# Mutating an antibody Fv against a DjlA domain protein

The target is a co-chaperone DjlA N-terminal domain-containing protein from Bacteroidota.

Target sequence: MYTNVVNNQDQALCHLFFHCCLEDNQFTEAEMDNLSGKLVTLGLQPKVHIKDELISYRSYKPSITSENEKAYLAWLIQLIRPVNELALYSYCVELCISDPTLDAREASFLSLLAEILDIRPDIAMIIEKLMAQRKTVELQKVF

Starting Fv, with heavy (H:) and light (L:) chains each numbered sequentially: VH: EVQLVESGGGLVQPGGSLRLSCAASEFTISDYAMSWVRQAPGKGLEWVSVILSVGVTNYADSVKGRFTISRDSSKNTLYLQMNSLRAEDTAVYYCARNLRPGVFDYWGQGTLVTVSS VL: DIQMTQPPSPLFASVGDRVTITCRASQSLYIWLAWYQQKPGKAPKLLIYKADTLQSGVPSRFSGSGSETEFTLTISSLQPDDFATYYCQQDNDYPLTFGQGTKVEIK

Predicted complex (target, then binder):
Amino acid sequence: MYTNVVNNQDQALCHLFFHCCLEDNQFTEAEMDNLSGKLVTLGLQPKVHIKDELISYRSYKPSITSENEKAYLAWLIQLIRPVNELALYSYCVELCISDPTLDAREASFLSLLAEILDIRPDIAMIIEKLMAQRKTVELQKVF
Amino acid sequence: EVQLVESGGGLVQPGGSLRLSCAASEFTISDYAMSWVRQAPGKGLEWVSVILSVGVTNYADSVKGRFTISRDSSKNTLYLQMNSLRAEDTAVYYCARNLRPGVFDYWGQGTLVTVSS
Amino acid sequence: DIQMTQPPSPLFASVGDRVTITCRASQSLYIWLAWYQQKPGKAPKLLIYKADTLQSGVPSRFSGSGSETEFTLTISSLQPDDFATYYCQQDNDYPLTFGQGTKVEIK
Repeated sequence: MYTNVVNNQDQALCHLFFHCCLEDNQFTEAEMDNLSGKLVTLGLQPKVHIKDELISYRSYKPSITSENEKAYLAWLIQLIRPVNELALYSYCVELCISDPTLDAREASFLSLLAEILDIRPDIAMIIEKLMAQRKTVELQKVF
Repeated sequence: EVQLVESGGGLVQPGGSLRLSCAASEFTISDYAMSWVRQAPGKGLEWVSVILSVGVTNYADSVKGRFTISRDSSKNTLYLQMNSLRAEDTAVYYCARNLRPGVFDYWGQGTLVTVSS
Repeated sequence: DIQMTQPPSPLFASVGDRVTITCRASQSLYIWLAWYQQKPGKAPKLLIYKADTLQSGVPSRFSGSGSETEFTLTISSLQPDDFATYYCQQDNDYPLTFGQGTKVEIK
């Protein structure tokens, strides 16, 4: 049960980012290093042991279904207590995008997250488009 | 005004069960996170359990597996089912509304649970 | 679990005094700290949350400060209604935990 293992802001942010990234329940070492760097840059406390948190995430991830995902995200967000919800949303969109388009599962997840964060749908769409365009530039090396 | 009224406390033997109720007025209970907080006689405050508006629950380790928080939206009432009661569960039990999960802005006056042989 | 430590009770004070109550956490809370007032036979009352945000309806003589591991509740000019026990409570981690309380008594 995720409420037994995700109990503070630092863990909740870490697990939210795992949930954004994991399409097949695996991280490469490079993906792990990149994510770890982002969490440190965001000022996370050193007591968050990312590899241990990933083990914990994997232990409960199979219990997250389309029926309970909103409740799961609500648990994480109430721990994060974001005051910069647009920025948080943009980080999540960036992590979800492996190419400039979102698949249906990613779109459903991000729609639930925007709802919980109380982000207007038109603002959420602009952020998604911005991150997709940035990804296109990264892949194609042109504007 | 927001009011929370606890009931169902009393004397119970160790190993027994008790269900506490908390009737809410002037707000819809399912729109808020709700908590139980207890205070042993002459002691400090101890968080017991929370239920989020979406229905997610969490518990203190000392009560996990023995206590169950729930609500009935049709009766606007919060519940705490307490099983396998122990002497150390003796306390005044407060129902509290969460301003945000983890911060308690309205409290009932409490109901006393005494667990004694 | 995060341990919350308040200085030993009681704290003796007179009406009109500036009263300062401290609270220390075993781990950083950032600003996720609340203060409650409790009078004998009554439920606690929320005074302050997010370390320094005054709850609606609480007199402005109450203020909070601090971050990380050290927090302070200040009563700028103690009134007769302020003789009570004050608890700090962290909401950074589950389980949520309270300090042991600091009782303010008449000198």

Every structure and outcome here comes from computational prediction, and none from an assay.

1. What does H:p.Pro101Arg + L:p.Trp32Glu + L:p.Asp91Asn + L:p.Asn92Thr do to the starting design? Predicted affinity decreases sharply, and the mutant cannot be placed reliably on the target. Originally, L:Asp91 forms a salt bridge with target Arg81 while L:Trp32 lies against it. Removing that charge and ring, and adding an arginine nearby, probably disrupts this arrangement. The starting Fv remains the working design.

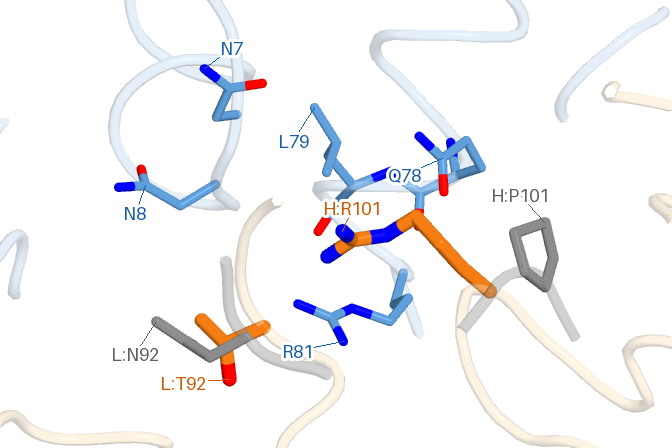
H:p.Pro101Arg + L:p.Asn92Thr is overlaid on the earlier pose, with old side chains gray, new ones orange, and target Asn7, Asn8, Gln78, Leu79 and Arg81 blue. Only one of the repeated predictions is pictured each time, with dashes for its possible hydrogen bonds; a bond that most other predictions lack is treated as absent in the text.

2. How does H:p.Arg100Gln + L:p.Gln55His + L:p.Tyr94Phe fare? It is predicted to bind more weakly and is set aside. H:Gln100 removes a positive charge beside target Arg81 but also gives up contact with it. L:Phe94 keeps the tyrosine's interactions, and L:His55 lies outside the interface. The contacts offer no clear explanation.

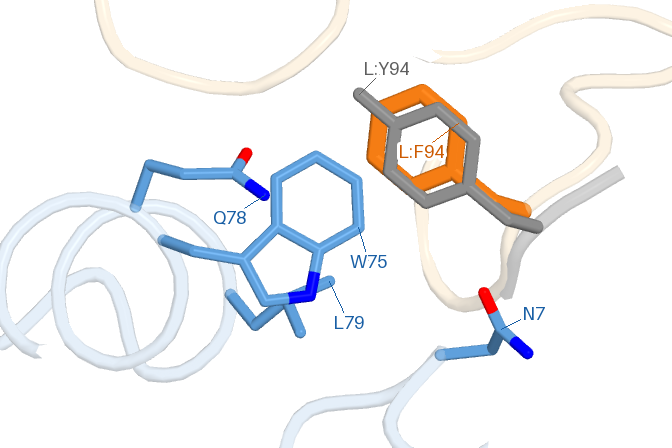
L:p.Tyr94Phe is shown with target Asn7, Trp75, Gln78 and Leu79.

3. What follows from H:p.Leu52Ile + H:p.Arg100Gln + H:p.Pro101Ile? Predicted affinity increases, and this becomes the working design. In CDR-H3, H:Ile101 reaches target Leu79 and Arg81 as well as the proline's partner, Gln78. In CDR-H2, H:Ile52 keeps target Trp75 and adds Gln78. Neutral H:Gln100 only grazes target Arg81. Broader nonpolar packing and less charge repulsion may both contribute.

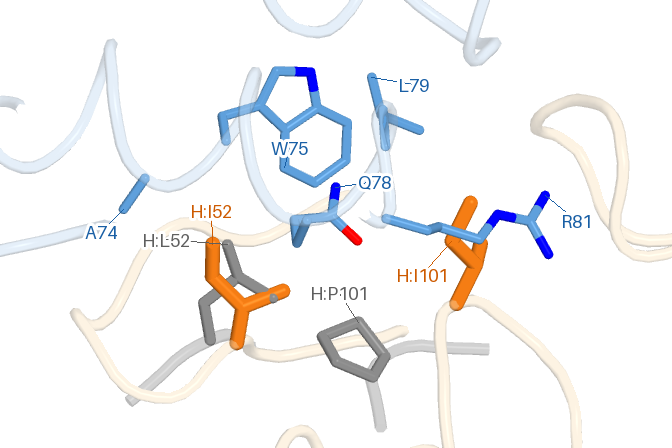
H:p.Leu52Ile + H:p.Pro101Ile appears beside target Ala74, Trp75, Gln78, Leu79 and Arg81.

4. What is the effect of L:p.Trp32Tyr + L:p.Asp93Ser? The mutant is predicted to bind more tightly, and both mutations are carried forward. In CDR-L1, L:Tyr32 keeps a ring against target Arg81 and gains packing and a hydrogen bond with target Gln9. In CDR-L3, the smaller L:Ser93 packs less against target Asn8 but still hydrogen-bonds to it. The new contacts may explain the gain, though neither mutation is tested alone.

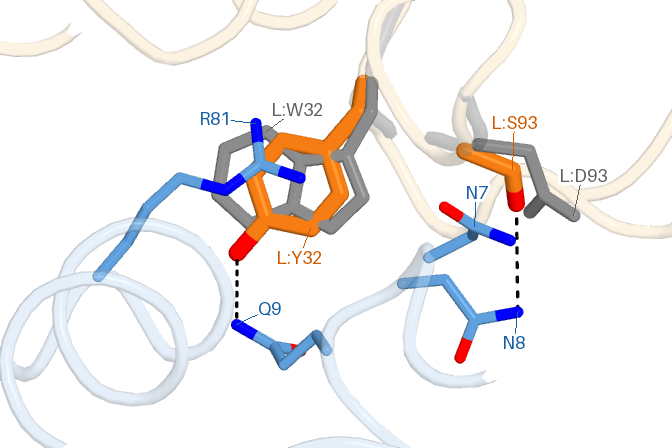
L:p.Trp32Tyr + L:p.Asp93Ser is drawn with target Asn7, Asn8, Gln9 and Arg81.

5. How does H:p.Thr57Gln + L:p.Tyr94Leu compare with the working design? It is computed to be unfavorable and is dropped. L:Leu94 retains the backbone hydrogen bond to target Asn7 and contact with Trp75, but loses Leu79, plausibly because it is shorter than tyrosine. H:Ile52 also loses target Gln78. H:Gln57, like the threonine, merely brushes target Thr3.

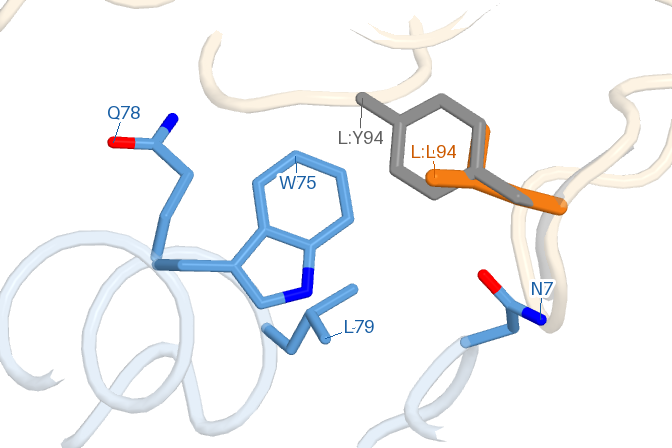
L:p.Tyr94Leu is shown among target Asn7, Trp75, Gln78 and Leu79.

6. What happens with H:p.Ala33Ile + L:p.Gln55His? Predicted affinity is essentially unchanged, so the working design stays. The larger H:Ile33 in CDR-H1 just reaches target Gln78, and H:Ile52 picks up target Ala74, while L:His55 makes no lasting contact. These additions apparently count for little here.

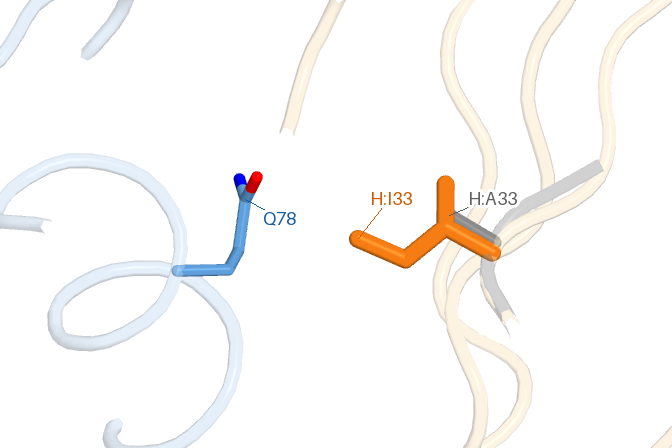
H:p.Ala33Ile appears next to target Gln78.

7. What does H:p.Asn58Gly + L:p.Asn92Gly + L:p.Tyr94Phe do? Predicted affinity decreases, and the mutant is not kept. H:Gly58 has no side chain to lay against target Trp75 as the asparagine does. Both light-chain positions keep their contacts, yet H:Ile101 loses target Leu79 and Arg81, and L:Ser93 loses its hydrogen bond to target Asn8. The flexible glycines may loosen the surrounding loops.

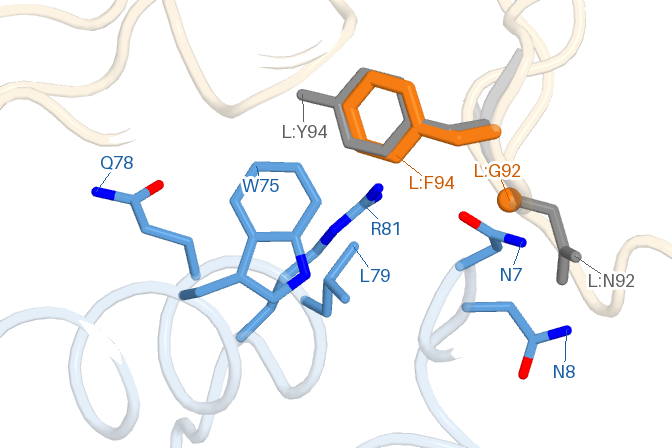
L:p.Asn92Gly + L:p.Tyr94Phe is drawn with target Asn7, Asn8, Trp75, Gln78, Leu79 and Arg81.

8. How does H:p.Val103Ala + L:p.Tyr32Trp turn out? It is computed to be about neutral and is not adopted. L:Trp32 rests against target Gln9 and Arg81 without the tyrosine's hydrogen bond, while H:Gln100 settles against target Arg81, perhaps compensating. Neither H:Val103 nor its replacement engages the target.

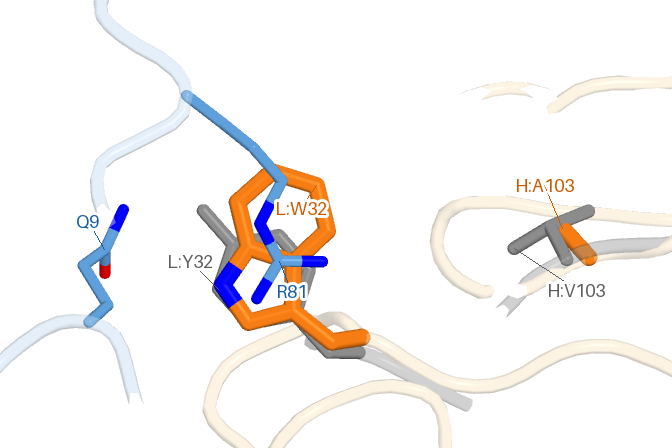
H:p.Val103Ala + L:p.Tyr32Trp is shown with target Gln9 and Arg81.

9. What comes of H:p.Ile52Lys + H:p.Ile101Thr + L:p.Tyr32Phe? The mutant is predicted to bind far more weakly and is discarded. Without a dependable pose, only the old contacts offer clues. H:Lys52 would bring a charge to where isoleucine covers target Trp75 and Gln78, H:Thr101 would offer less nonpolar surface, and L:Phe32 lacks the hydroxyl to bond with target Gln9.

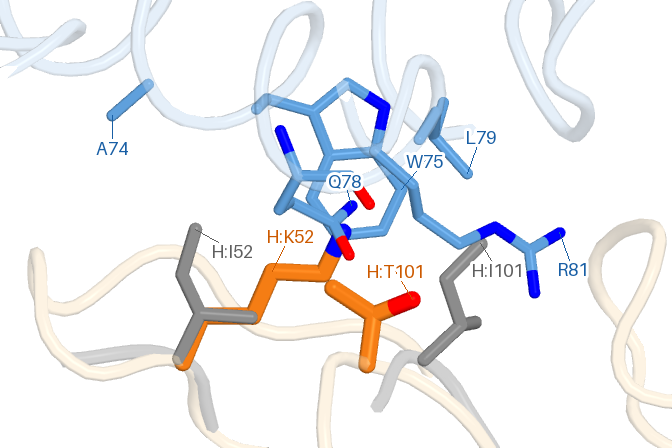
H:p.Ile52Lys + H:p.Ile101Thr is overlaid on the earlier pose beside target Ala74, Trp75, Gln78, Leu79 and Arg81.

10. What about L:p.Ser28Tyr + L:p.Tyr32Thr + L:p.Tyr94Leu? This set is computed to be strongly unfavorable and is dropped. Short L:Thr32 loses target Gln9 and scarcely reaches Arg81, L:Leu94 again misses target Leu79, and H:Lys64 loses its hydrogen bond to target Asn4. A new contact between L:Tyr28 and target Lys47 apparently cannot offset the removal of two interface rings.

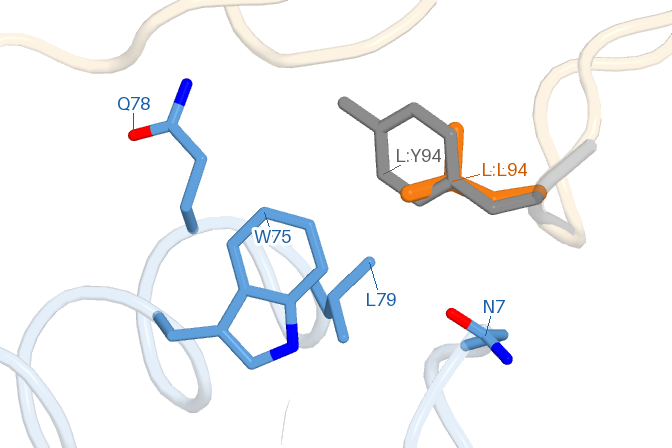
L:p.Tyr94Leu appears with target Asn7, Trp75, Gln78 and Leu79.

11. How does H:p.Thr57Ile + H:p.Ile101Thr + L:p.Tyr32Lys + L:p.Tyr94Arg fare? Predicted affinity decreases greatly, no trustworthy pose emerges, and the working design stands. L:Lys32 would put a positive charge beside target Arg81, and L:Arg94 another against hydrophobic target Trp75 and Leu79. Both are plausible liabilities, as is reduced packing from H:Thr101.

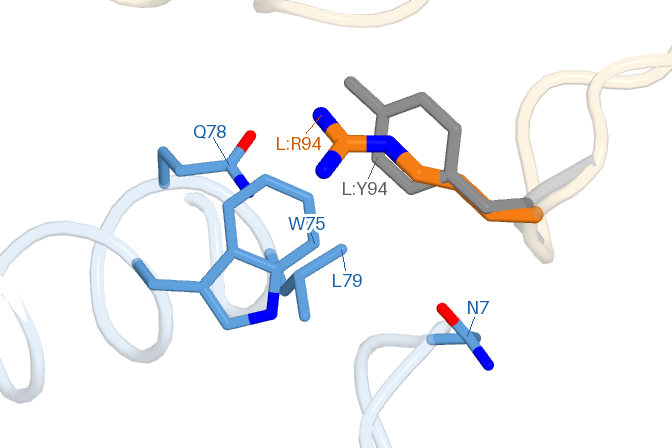
L:p.Tyr94Arg is overlaid on the earlier pose with target Asn7, Trp75, Gln78 and Leu79.

12. What results from L:p.Tyr32Phe + L:p.Tyr94Arg? The mutant is predicted to bind much more weakly and is set aside, its placement uncertain. L:Phe32 keeps a ring but has no polar group for target Gln9. L:Arg94 replaces the aromatic surface against target Trp75 and Leu79 with a charge that is costly to bury. Either could contribute.

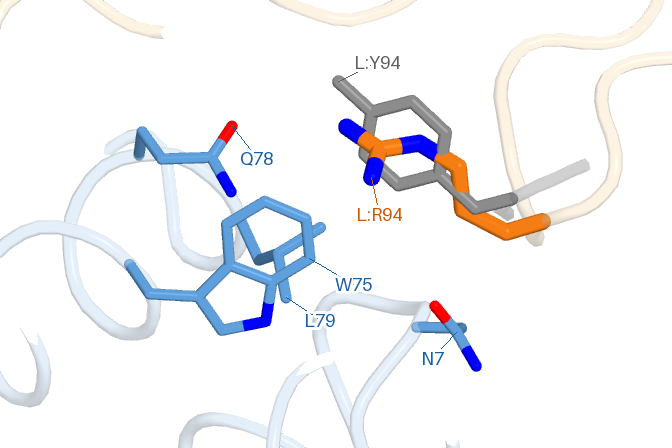
L:p.Tyr94Arg is drawn beside target Asn7, Trp75, Gln78 and Leu79.

13. What is the effect of H:p.Asn58Val + H:p.Gln100Asp + L:p.Tyr32Asp + L:p.Ser93Glu? It is computed to be highly unfavorable, yields no reliable pose, and is not kept. Acids might seem to suit target Arg81, but L:Asp32 sacrifices the ring lying against it, and clustered carboxylates are costly to strip of water. The contacts of H:Asn58 with target Trp75 and L:Ser93 with target Asn8 may suffer too.

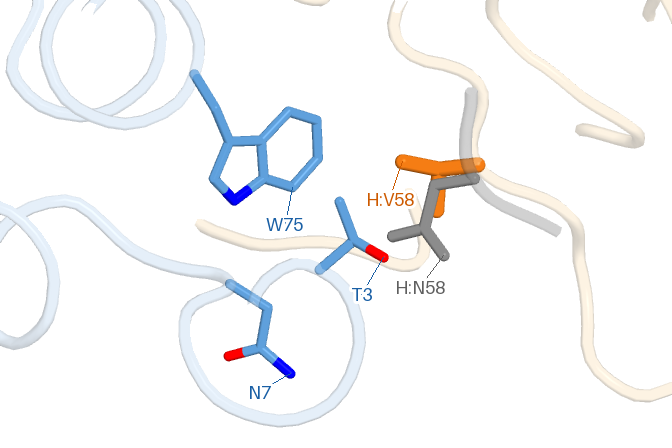
H:p.Asn58Val is shown with target Thr3, Asn7 and Trp75.

14. What happens with H:p.Ala33Ile + L:p.Tyr32Trp + L:p.Gln55His + L:p.Tyr94Phe? Predicted affinity increases, and all four mutations enter the working design. H:Ile33 now rests against target Gln78, H:Ile52 adds target Ala74, and H:Ile101 trades target Arg81 for Trp75. L:Trp32 and L:Phe94 preserve the tyrosines' contacts, including the hydrogen bond to target Gln9, while L:His55 stays off the interface. Each mutation has appeared in a neutral or unfavorable mutant, so the gain seems to depend on the combination, perhaps through fuller packing on the target helix.

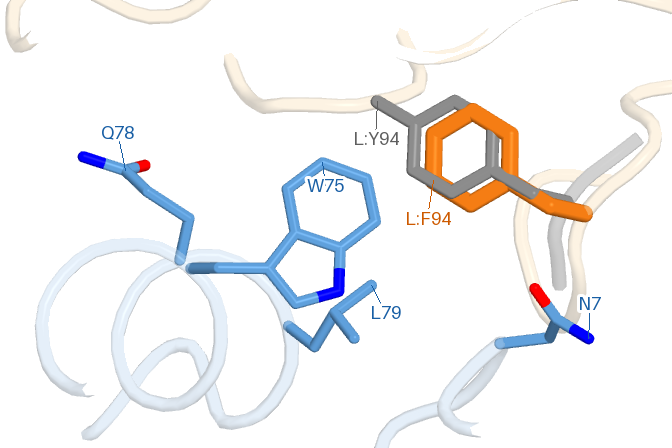
L:p.Tyr94Phe appears among target Asn7, Trp75, Gln78 and Leu79.

15. How does H:p.Val54Ile + H:p.Gln100Tyr + H:p.Ile101Thr + L:p.Ser93Arg compare? It is predicted to bind far more weakly and is discarded. H:Thr101 hydrogen-bonds to target Gln78 and meets Arg81 but abandons Trp75 and Leu79. L:Arg93 touches target Asn8 without the serine's hydrogen bond, and H:Tyr100 finds no stable partner. H:Ile54 adds target Lys70, and H:Asn58 bonds to the backbone of target Thr3. The new contacts seem to be worth less than the hydrophobic packing and hydrogen bond given up.

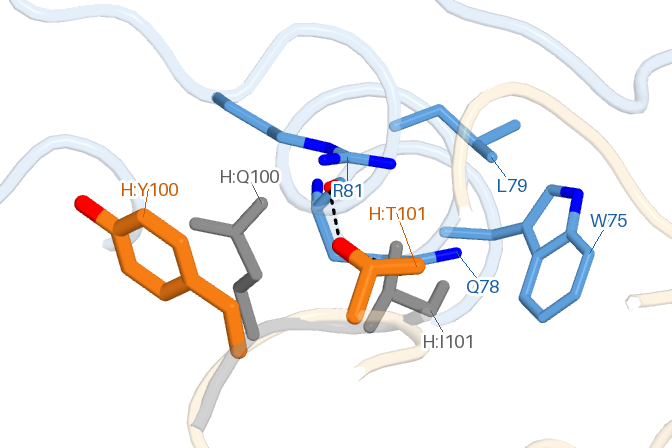
H:p.Gln100Tyr + H:p.Ile101Thr is drawn with target Trp75, Gln78, Leu79 and Arg81.

16. What does H:p.Ile33Arg + H:p.Ile52Leu + H:p.Ile101Asn + L:p.Phe94Gln do? Predicted affinity decreases steeply, and the mutant, which has no well-defined pose, is dropped. H:Leu52 is accommodated in the starting design, so suspicion falls on the other three mutations, which put charged or polar groups where nonpolar ones cover target Trp75, Gln78 and Leu79.

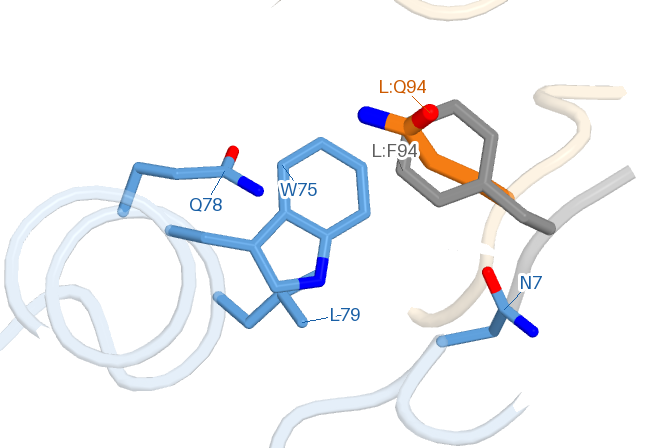
L:p.Phe94Gln is shown beside target Asn7, Trp75, Gln78 and Leu79.

The best design overall is mutant 14, predicted to bind far more tightly than the start: VH: EVQLVESGGGLVQPGGSLRLSCAASEFTISDYIMSWVRQAPGKGLEWVSVIISVGVTNYADSVKGRFTISRDSSKNTLYLQMNSLRAEDTAVYYCARNLQIGVFDYWGQGTLVTVSS VL: DIQMTQPPSPLFASVGDRVTITCRASQSLYIWLAWYQQKPGKAPKLLIYKADTLHSGVPSRFSGSGSETEFTLTISSLQPDDFATYYCQQDNSFPLTFGQGTKVEIK

It carries H:p.Ala33Ile + H:p.Leu52Ile + H:p.Arg100Gln + H:p.Pro101Ile + L:p.Gln55His + L:p.Asp93Ser + L:p.Tyr94Phe, with the original L:Trp32 restored.

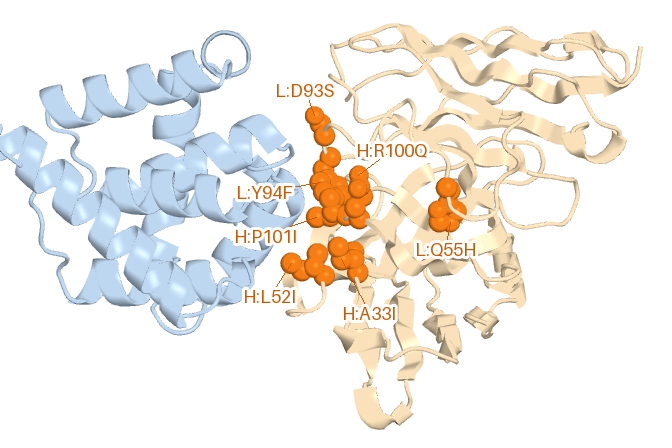
The whole final complex shows the target pale blue, the binder pale orange, and side chains that differ from the start as orange spheres.

The predictions favor a largely nonpolar cover over the target's helical Ala71, Ala74, Trp75, Gln78 and Leu79. Branched side chains at H:Ile33, H:Ile52, H:Val54, H:Val56 and H:Ile101 supply it, with H:Asn58 also against target Trp75. They also favor an aromatic residue at L:94, which reaches target Leu79 while its backbone bonds to target Asn7.

Around that patch, the favored designs meet target Arg81 with acidic L:Asp91 and a tryptophan or tyrosine at L:32, either of which can hydrogen-bond to target Gln9. They keep neutral glutamine at H:100, small polar L:Ser93 for target Asn8, and framework H:Lys64 for target Asn4.

Although the mutations are only assessed in groups, the predictions argue against losing the ring at L:32 or L:94, making H:101 polar, removing the side chain at H:58, or placing charges against the target's hydrophobic patch.